# Side-chain changes in a minibinder against a helix-turn-helix protein

The target is a helix-turn-helix domain-containing protein from uncultured Phascolarctobacterium sp.

Target sequence: MVSEKAAKVGSKIKYIRLVKQMSQREVAEKIGVNQASLSNIECGRSNCTLENLIGLSEALNCHVSDFFVDIDGEKEKSQKEQGLFSLTDFANALLSMKK

Starting binder: SNMSPEERLAQFRSGVAQVKIGLRALKEKKFKYLPPDDLAYYIEIQLEIMEEVAPPGQEAVIEELKKMLAEAKAAVNN

Co-folded model of the target and the binder:
Amino acid sequence: MVSEKAAKVGSKIKYIRLVKQMSQREVAEKIGVNQASLSNIECGRSNCTLENLIGLSEALNCHVSDFFVDIDGEKEKSQKEQGLFSLTDFANALLSMKK
Amino acid sequence: SNMSPEERLAQFRSGVAQVKIGLRALKEKKFKYLPPDDLAYYIEIQLEIMEEVAPPGQEAVIEELKKMLAEAKAAVNN
């Protein structure tokens, strides 16, 4: 069973990586882990350590706090405003770019 | 889910290590990379993950770490 909280953190990391158009291999190399380790972090099968978070923020050129945005948004259903780009919308955009 | 017992145990042990590292940073006021609220929140996330993946018999470990976090948070505010 994958931790729900770990999966949410991992999904946020994956989202930011895809927006920045970086591969798992490229990011993993920049932070000094193998690609399988990053894949496990992104799906919540492995912890994202403090060292990982700091490295990811540097590799993705973002702040560590960006990885925690909206983690508690599921407590309040209304925090999920429409009109903002979702992971589903992002995935659909990527698929449509595949002509 | 298809996480093996070995994978769950590894995630739990990683959580213990990360909570201890975060608690030390919080107590020593080492906030170079994360402000204290974000560091405390990271530790809370690790504890929640540990609860979700803990092998049987780890309740005392988790409760001890939760107590240490409460004490560390109180100390930062003083």

All structures and outcomes below come from computer modelling and have not been checked by experiment.

## Ser1 to Met and Asn77 to Asp

Ser1 to Met with Asn77 to Asp was predicted to strengthen binding. Serine had only grazed the target, whereas the longer methionine lay against target Arg45. Position 77 had no lasting contact either way, though neither change was tested alone. This mutant became the incumbent.

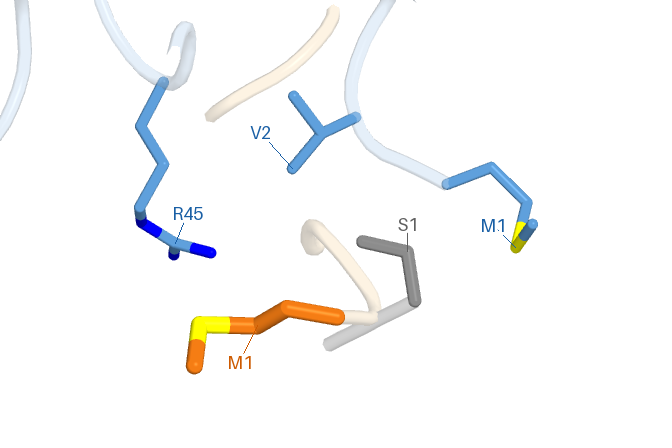
Ser1 to Met near target Met1, Val2 and Arg45, with the old side chain gray, the new one orange and target residues blue. Dashes in these pictures mark polar contacts in a single prediction; the discussion ignores those that don't recur across predictions.

## Met1 to Leu

With Met1 to Leu, predicted affinity stayed about level. Leucine only brushed target Arg45, so methionine's contact there was probably worth little. The incumbent kept Met1.

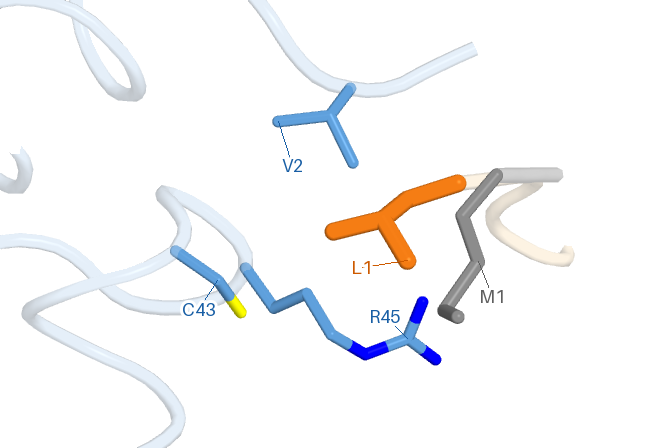
Met1 to Leu beside target Val2, Cys43 and Arg45.

## Tyr42 to Trp

Tyr42 to Trp, in the binder's second helix, was predicted to weaken binding greatly. Tyrosine had nestled against target Leu50, Leu53 and Phe68, hydrogen bonding to the backbone of Cys48 and Leu50. Tryptophan kept the hydrophobic contacts but lost the Leu50 bond. The binder also moved, breaking its Glu7 salt bridge to target Arg45, which suggests that the larger ring fitted poorly in this background.

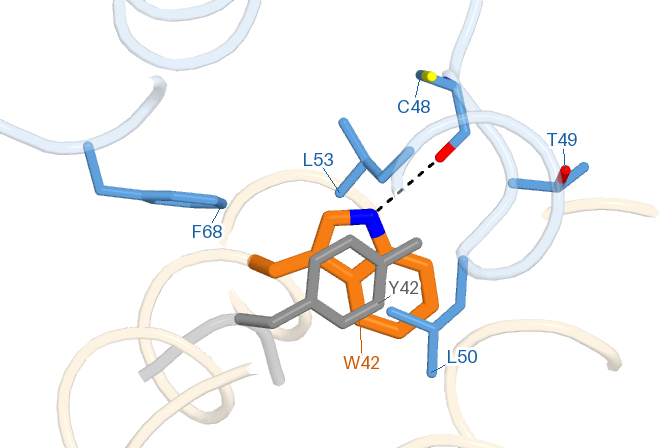
Tyr42 to Trp among target Cys48, Thr49, Leu50, Leu53 and Phe68.

## Glu52 to Gln

Predicted affinity fell sharply with Glu52 to Gln. The second-helix glutamate had hydrogen bonded to target Ser3 and the backbone of Glu4 and Lys5. Glutamine lost these bonds, and the binder shifted. A carboxylate probably suits this spot because the first turn of a helix leaves backbone NH groups exposed.

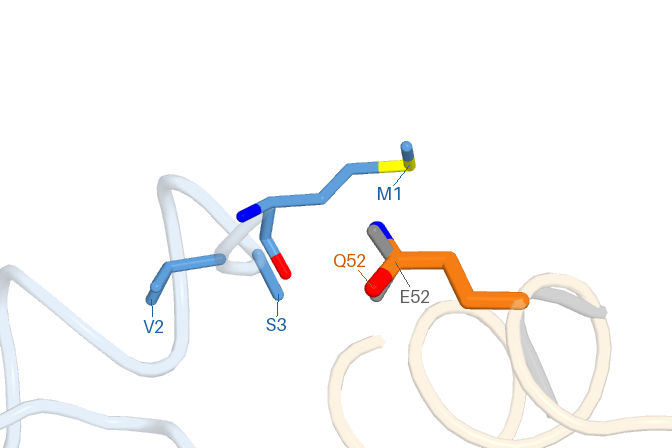
Glu52 to Gln near target Met1, Val2 and Ser3, with the old binder overlaid on the new pose.

## Gln11 to Ser, Tyr41 to Phe and Tyr42 to Ala

Combining Gln11 to Ser, Tyr41 to Phe and Tyr42 to Ala was predicted to weaken binding severely, and the mutant could not be placed reliably. Gln11, in the first helix, had hydrogen bonded to target Gly44 and Asn47, and both tyrosines had touched target Phe68. Losing the ring at 42 is a plausible cause, but was not isolated.

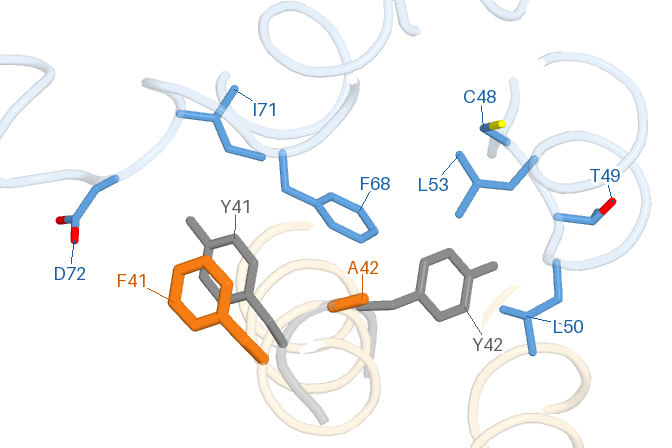
Tyr42 to Ala and Tyr41 to Phe, overlaid on the earlier pose near target Leu50, Leu53, Phe68 and Ile71.

## Tyr41 to Arg

Tyr41 to Arg left predicted affinity essentially unchanged. Arginine preserved the contact with target Phe68 and added a salt bridge to Asp72, but also came near the positive Lys5. The two charge effects may have cancelled. Tyr41 stayed.

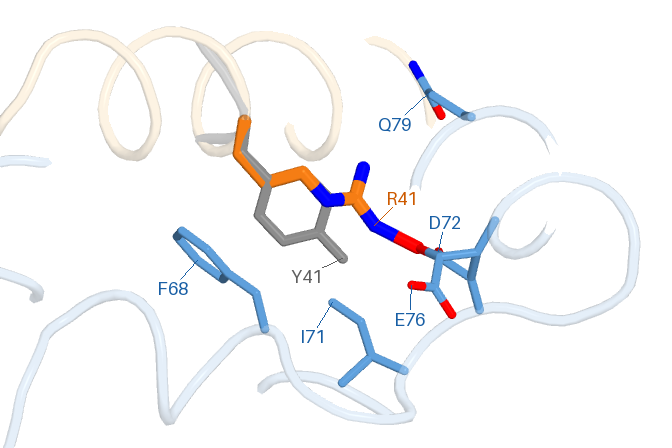
Tyr41 to Arg near target Phe68, Ile71 and Asp72, with the old binder overlaid on the new pose.

## Leu34 to Asn and Ile49 to Val

Leu34 to Asn plus Ile49 to Val brought a steep fall in predicted affinity, with no dependable docking. Leu34, in a loop, had covered target Val64 and Phe68, while Ile49 in the second helix met target Lys5 and Ala6. Making one polar and the other shorter probably cost hydrophobic contact.

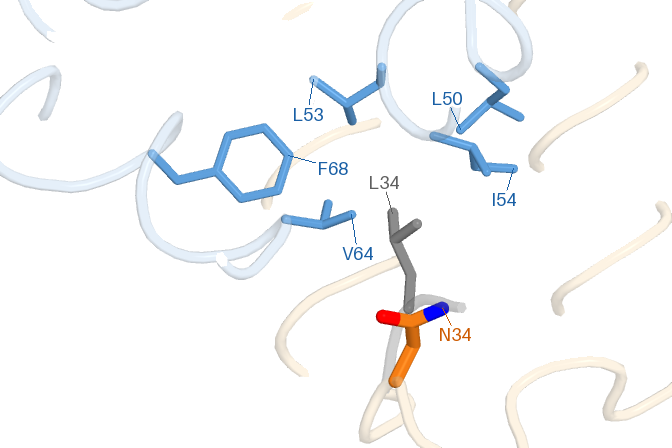
Leu34 to Asn, overlaid on the earlier pose near target Ile54, Val64 and Phe68.

## Gln18 to Glu, Leu34 to Ser and Asp38 to Asn

Predicted affinity dropped a long way with Gln18 to Glu, Leu34 to Ser and Asp38 to Asn. Glu18 retained glutamine's contacts with target Thr49 and Leu50. In the rearranged complex, however, positions 34 and 38 left target Phe68 and lay near its C-terminal stretch, with Ser34 against target Asp89. This again hinted that position 34 needs to be hydrophobic.

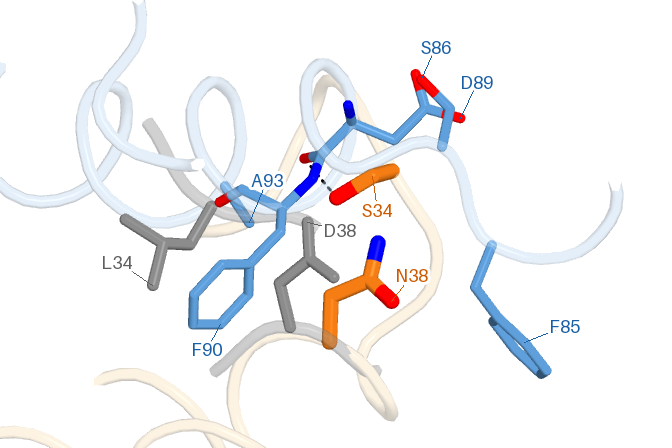
Leu34 to Ser and Asp38 to Asn near target Phe85, Ser86 and Asp89, with the old binder overlaid on the new pose.

## Met1 to Ser, Gln11 to Met and Tyr42 to Trp

Together, Met1 to Ser, Gln11 to Met and Tyr42 to Trp were predicted to strengthen binding, giving a new incumbent. Met11 traded glutamine's hydrogen bonds for close contact with target Ala6, Arg45, Ser46 and Asn47. Trp42 touched Phe68 without tyrosine's backbone bonds, Ser1 made little contact, and binder Asp38 gained a hydrogen bond to target Ser65.

Tryptophan alone had done badly, so its effect evidently depended on the accompanying changes. Met11 may have provided an anchor that accommodated it.

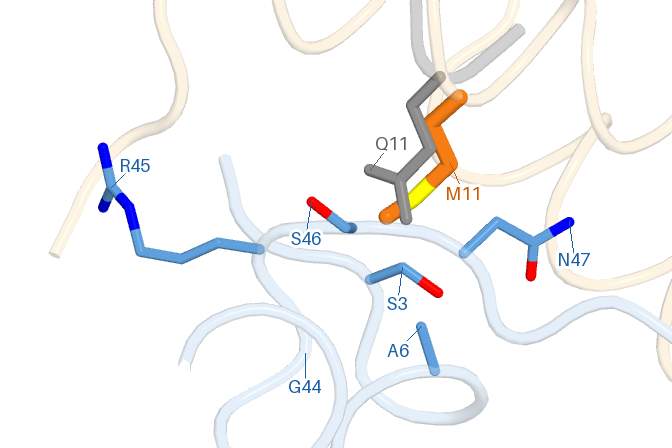
Gln11 to Met among target Ala6, Gly44, Arg45, Ser46 and Asn47.

## Glu48 to Pro and Ile49 to Gln

Glu48 to Pro with Ile49 to Gln was predicted to weaken binding drastically, leaving no trustworthy complex. Glu48 had formed a salt bridge with target Lys5, and Ile49 had rested against Lys5 and Ala6. Besides removing the charge, proline probably disrupted the binder's second helix.

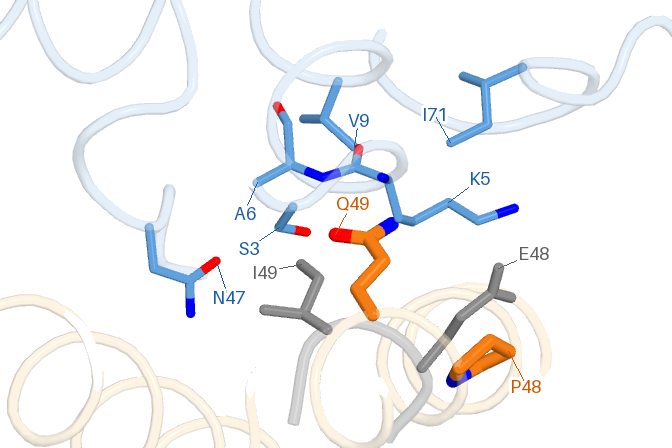
Ile49 to Gln and Glu48 to Pro, overlaid on the earlier pose near target Lys5, Ala6 and Val9.

## Gln18 to Met

On its own, Gln18 to Met sent predicted affinity far down, and the binder's position became uncertain. The first-helix glutamine had touched target Thr49 and hydrogen bonded to the Leu50 backbone. Methionine is similar in length but lacks the amide, so that bond probably mattered.

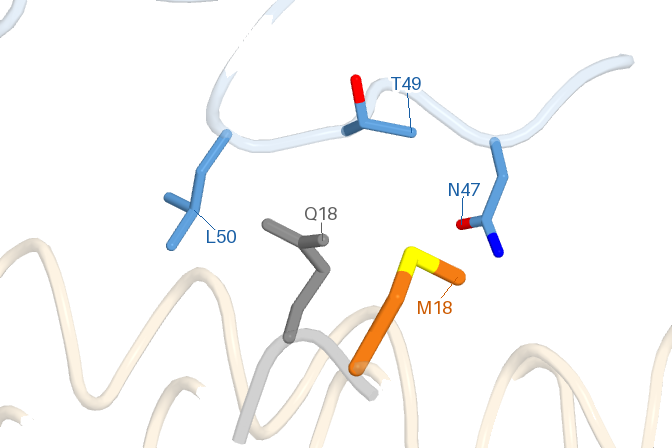
Gln18 to Met beside target Asn47, Thr49 and Leu50.

## Trp42 to His

A large fall in predicted affinity followed Trp42 to His. Histidine still reached target Phe68 and added Thr49, but the binder moved, separating its Glu7 from target Arg45 and its Met11 from target Ala6. The smaller, more polar ring probably filled this hydrophobic site less well.

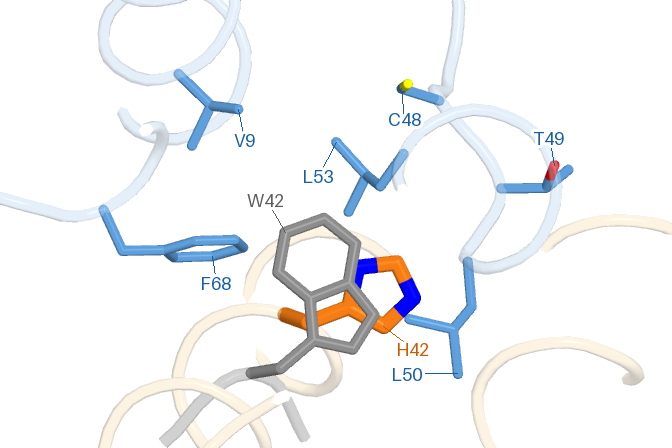
Trp42 to His among target Val9, Thr49, Leu53 and Phe68.

## Gln18 to Met and Glu48 to Asp

Pairing Gln18 to Met with Glu48 to Asp was predicted to weaken binding greatly, with no credible placement. Aspartate might reach target Lys5 less easily, but Met18 alone had produced the same outcome, so this mutant said little about position 48.

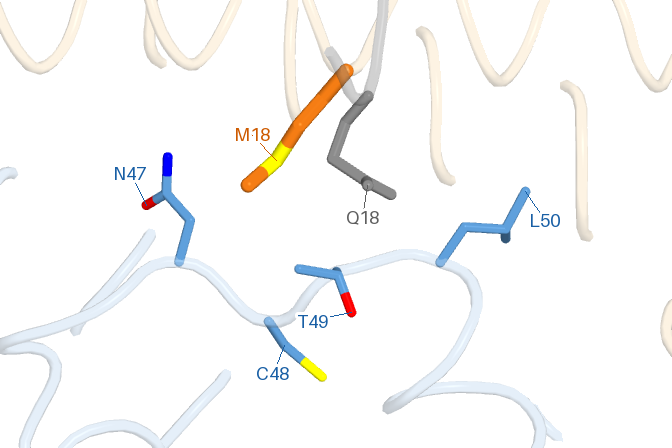
Gln18 to Met near target Asn47, Cys48, Thr49 and Leu50.

## Asp38 to Asn and Ile45 to Phe

Predicted affinity fell heavily with Asp38 to Asn and Ile45 to Phe, both in the second helix. Asn38 lost aspartate's hydrogen bond to target Ser65. Phe45 kept isoleucine's contacts with target Lys5, Phe68 and Ile71 and added Val9, yet binder Leu34 came away from target Ser65 and Phe68. Either the missing bond or the extra bulk could have been responsible.

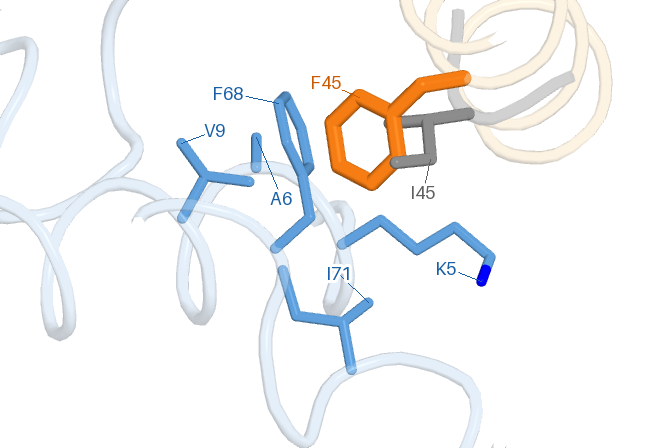
Ile45 to Phe among target Lys5, Val9, Phe68 and Ile71.

## Glu7 to Asn and Glu52 to Tyr

Glu7 to Asn alongside Glu52 to Tyr was predicted to weaken binding substantially. Asn7, in the first helix, lost the salt bridge to target Arg45. Tyr52 leaned against target Val2 instead of hydrogen bonding to Ser3, Glu4 and Lys5. Two charged anchors had gone at once, so their shares could not be separated.

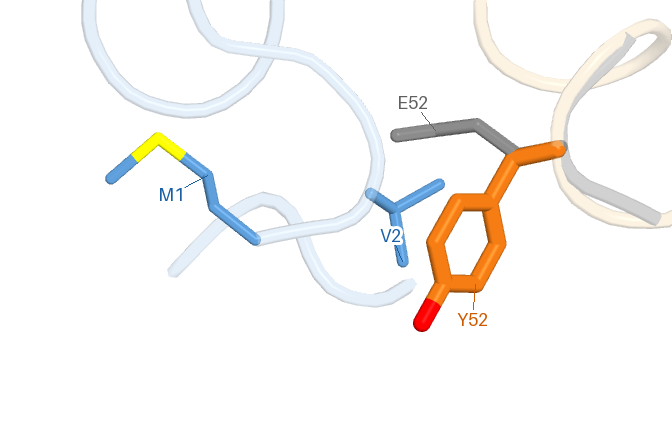
Glu52 to Tyr near target Met1 and Val2, with the old binder overlaid on the new pose.

## Met11 to Tyr, Ile45 to Val and Glu52 to Gln

With Met11 to Tyr, Ile45 to Val and Glu52 to Gln, predicted affinity plunged and the docking was unreliable. Tyrosine may have crowded the target loop around Asn47, and valine offered less surface to target Phe68. Gln52 had already been very costly alone and may have sufficed here.

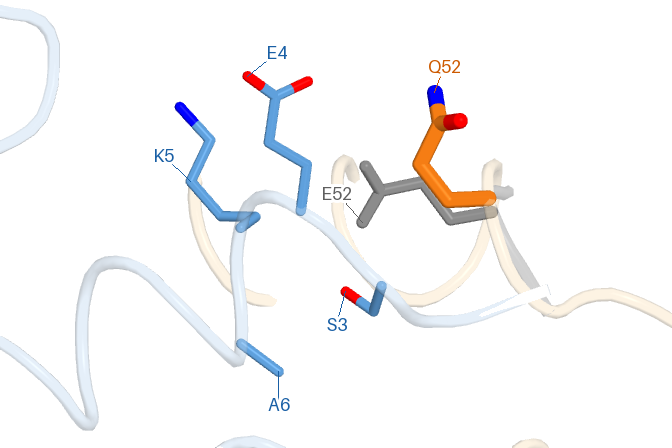
Glu52 to Gln, overlaid on the earlier pose near target Ser3, Glu4, Lys5 and Ala6.

## Glu7 to Leu and Arg8 to Lys

Glu7 to Leu with Arg8 to Lys lowered predicted affinity by a wide margin. Neither new residue held on to the target, and the binder settled differently, with its Met11 leaving target Ala6 and Ser46. Since Arg8 had scarcely been involved, losing the salt bridge to target Arg45 was the likelier cause.

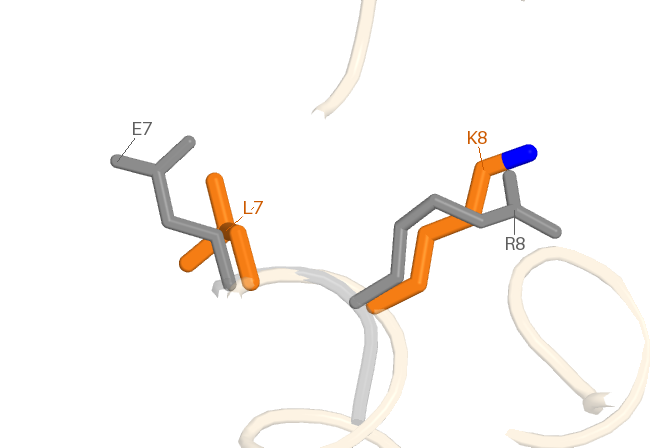
Glu7 to Leu and Arg8 to Lys, with the old binder overlaid on the new pose and no target residue close enough to draw.

## Met3 to Asn

Predicted affinity rose with Met3 to Asn, in the binder's N-terminal loop. Methionine had lain against target Val2, which asparagine only skimmed. Binder Glu7 and Met11 now reached Val2, and Met11 also met target Ser3. The smaller residue may have made room for the target's N-terminus to approach the first helix. This mutant became the incumbent.

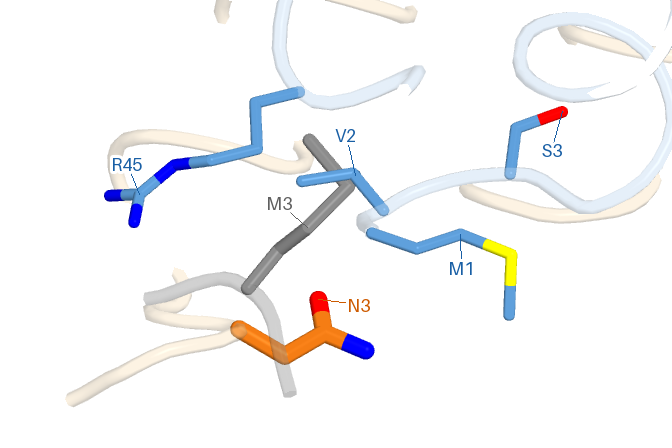
Met3 to Asn near target Met1, Val2, Ser3 and Arg45.

## What this target wants from a binder

The Asn3 mutant was the best design overall, with a confidently modelled interface and predicted affinity far above the start. It carried Met3 to Asn, Gln11 to Met, Tyr42 to Trp and Asn77 to Asp, with position 1 back to serine.

Final binder: SNNSPEERLAMFRSGVAQVKIGLRALKEKKFKYLPPDDLAYWIEIQLEIMEEVAPPGQEAVIEELKKMLAEAKAAVDN

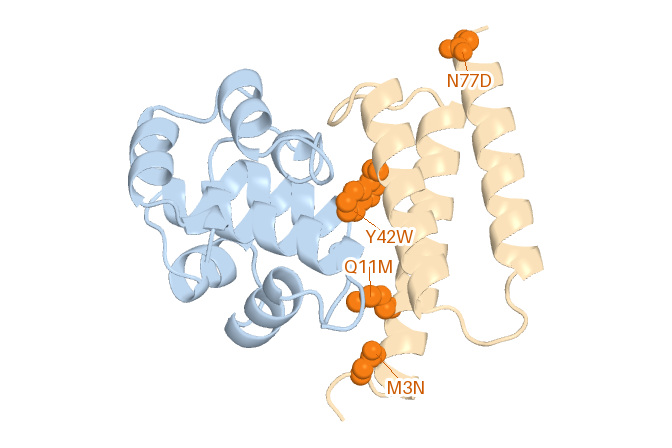
The final complex, with the target pale blue, the binder pale orange and side chains that differ from the start as orange spheres.

The predictions favored hydrophobic cover around target Phe68, supplied by binder Leu34, Trp42 and Ile45, with Ile49 against target Lys5 and Ala6. Position 42 suited a large aromatic ring, though tryptophan was favored only in the combination that put flexible Met11 against the target's Arg45 to Asn47 loop.

Among polar contacts, single changes supported a carboxylate at binder position 52 for target Ser3 to Lys5, and a hydrogen-bonding side chain at 18 for the target Leu50 backbone. Combined changes suggested keeping binder Glu7 for target Arg45, Asp38 for target Ser65 and, more tentatively, Glu48 for target Lys5.

Binder positions 1 and 41 tolerated some variation, and position 3 did better with asparagine than methionine. The predictions argued against neutralizing the acidic anchors, putting methionine at 18, making the hydrophobic residues smaller or polar, and placing proline in the second helix.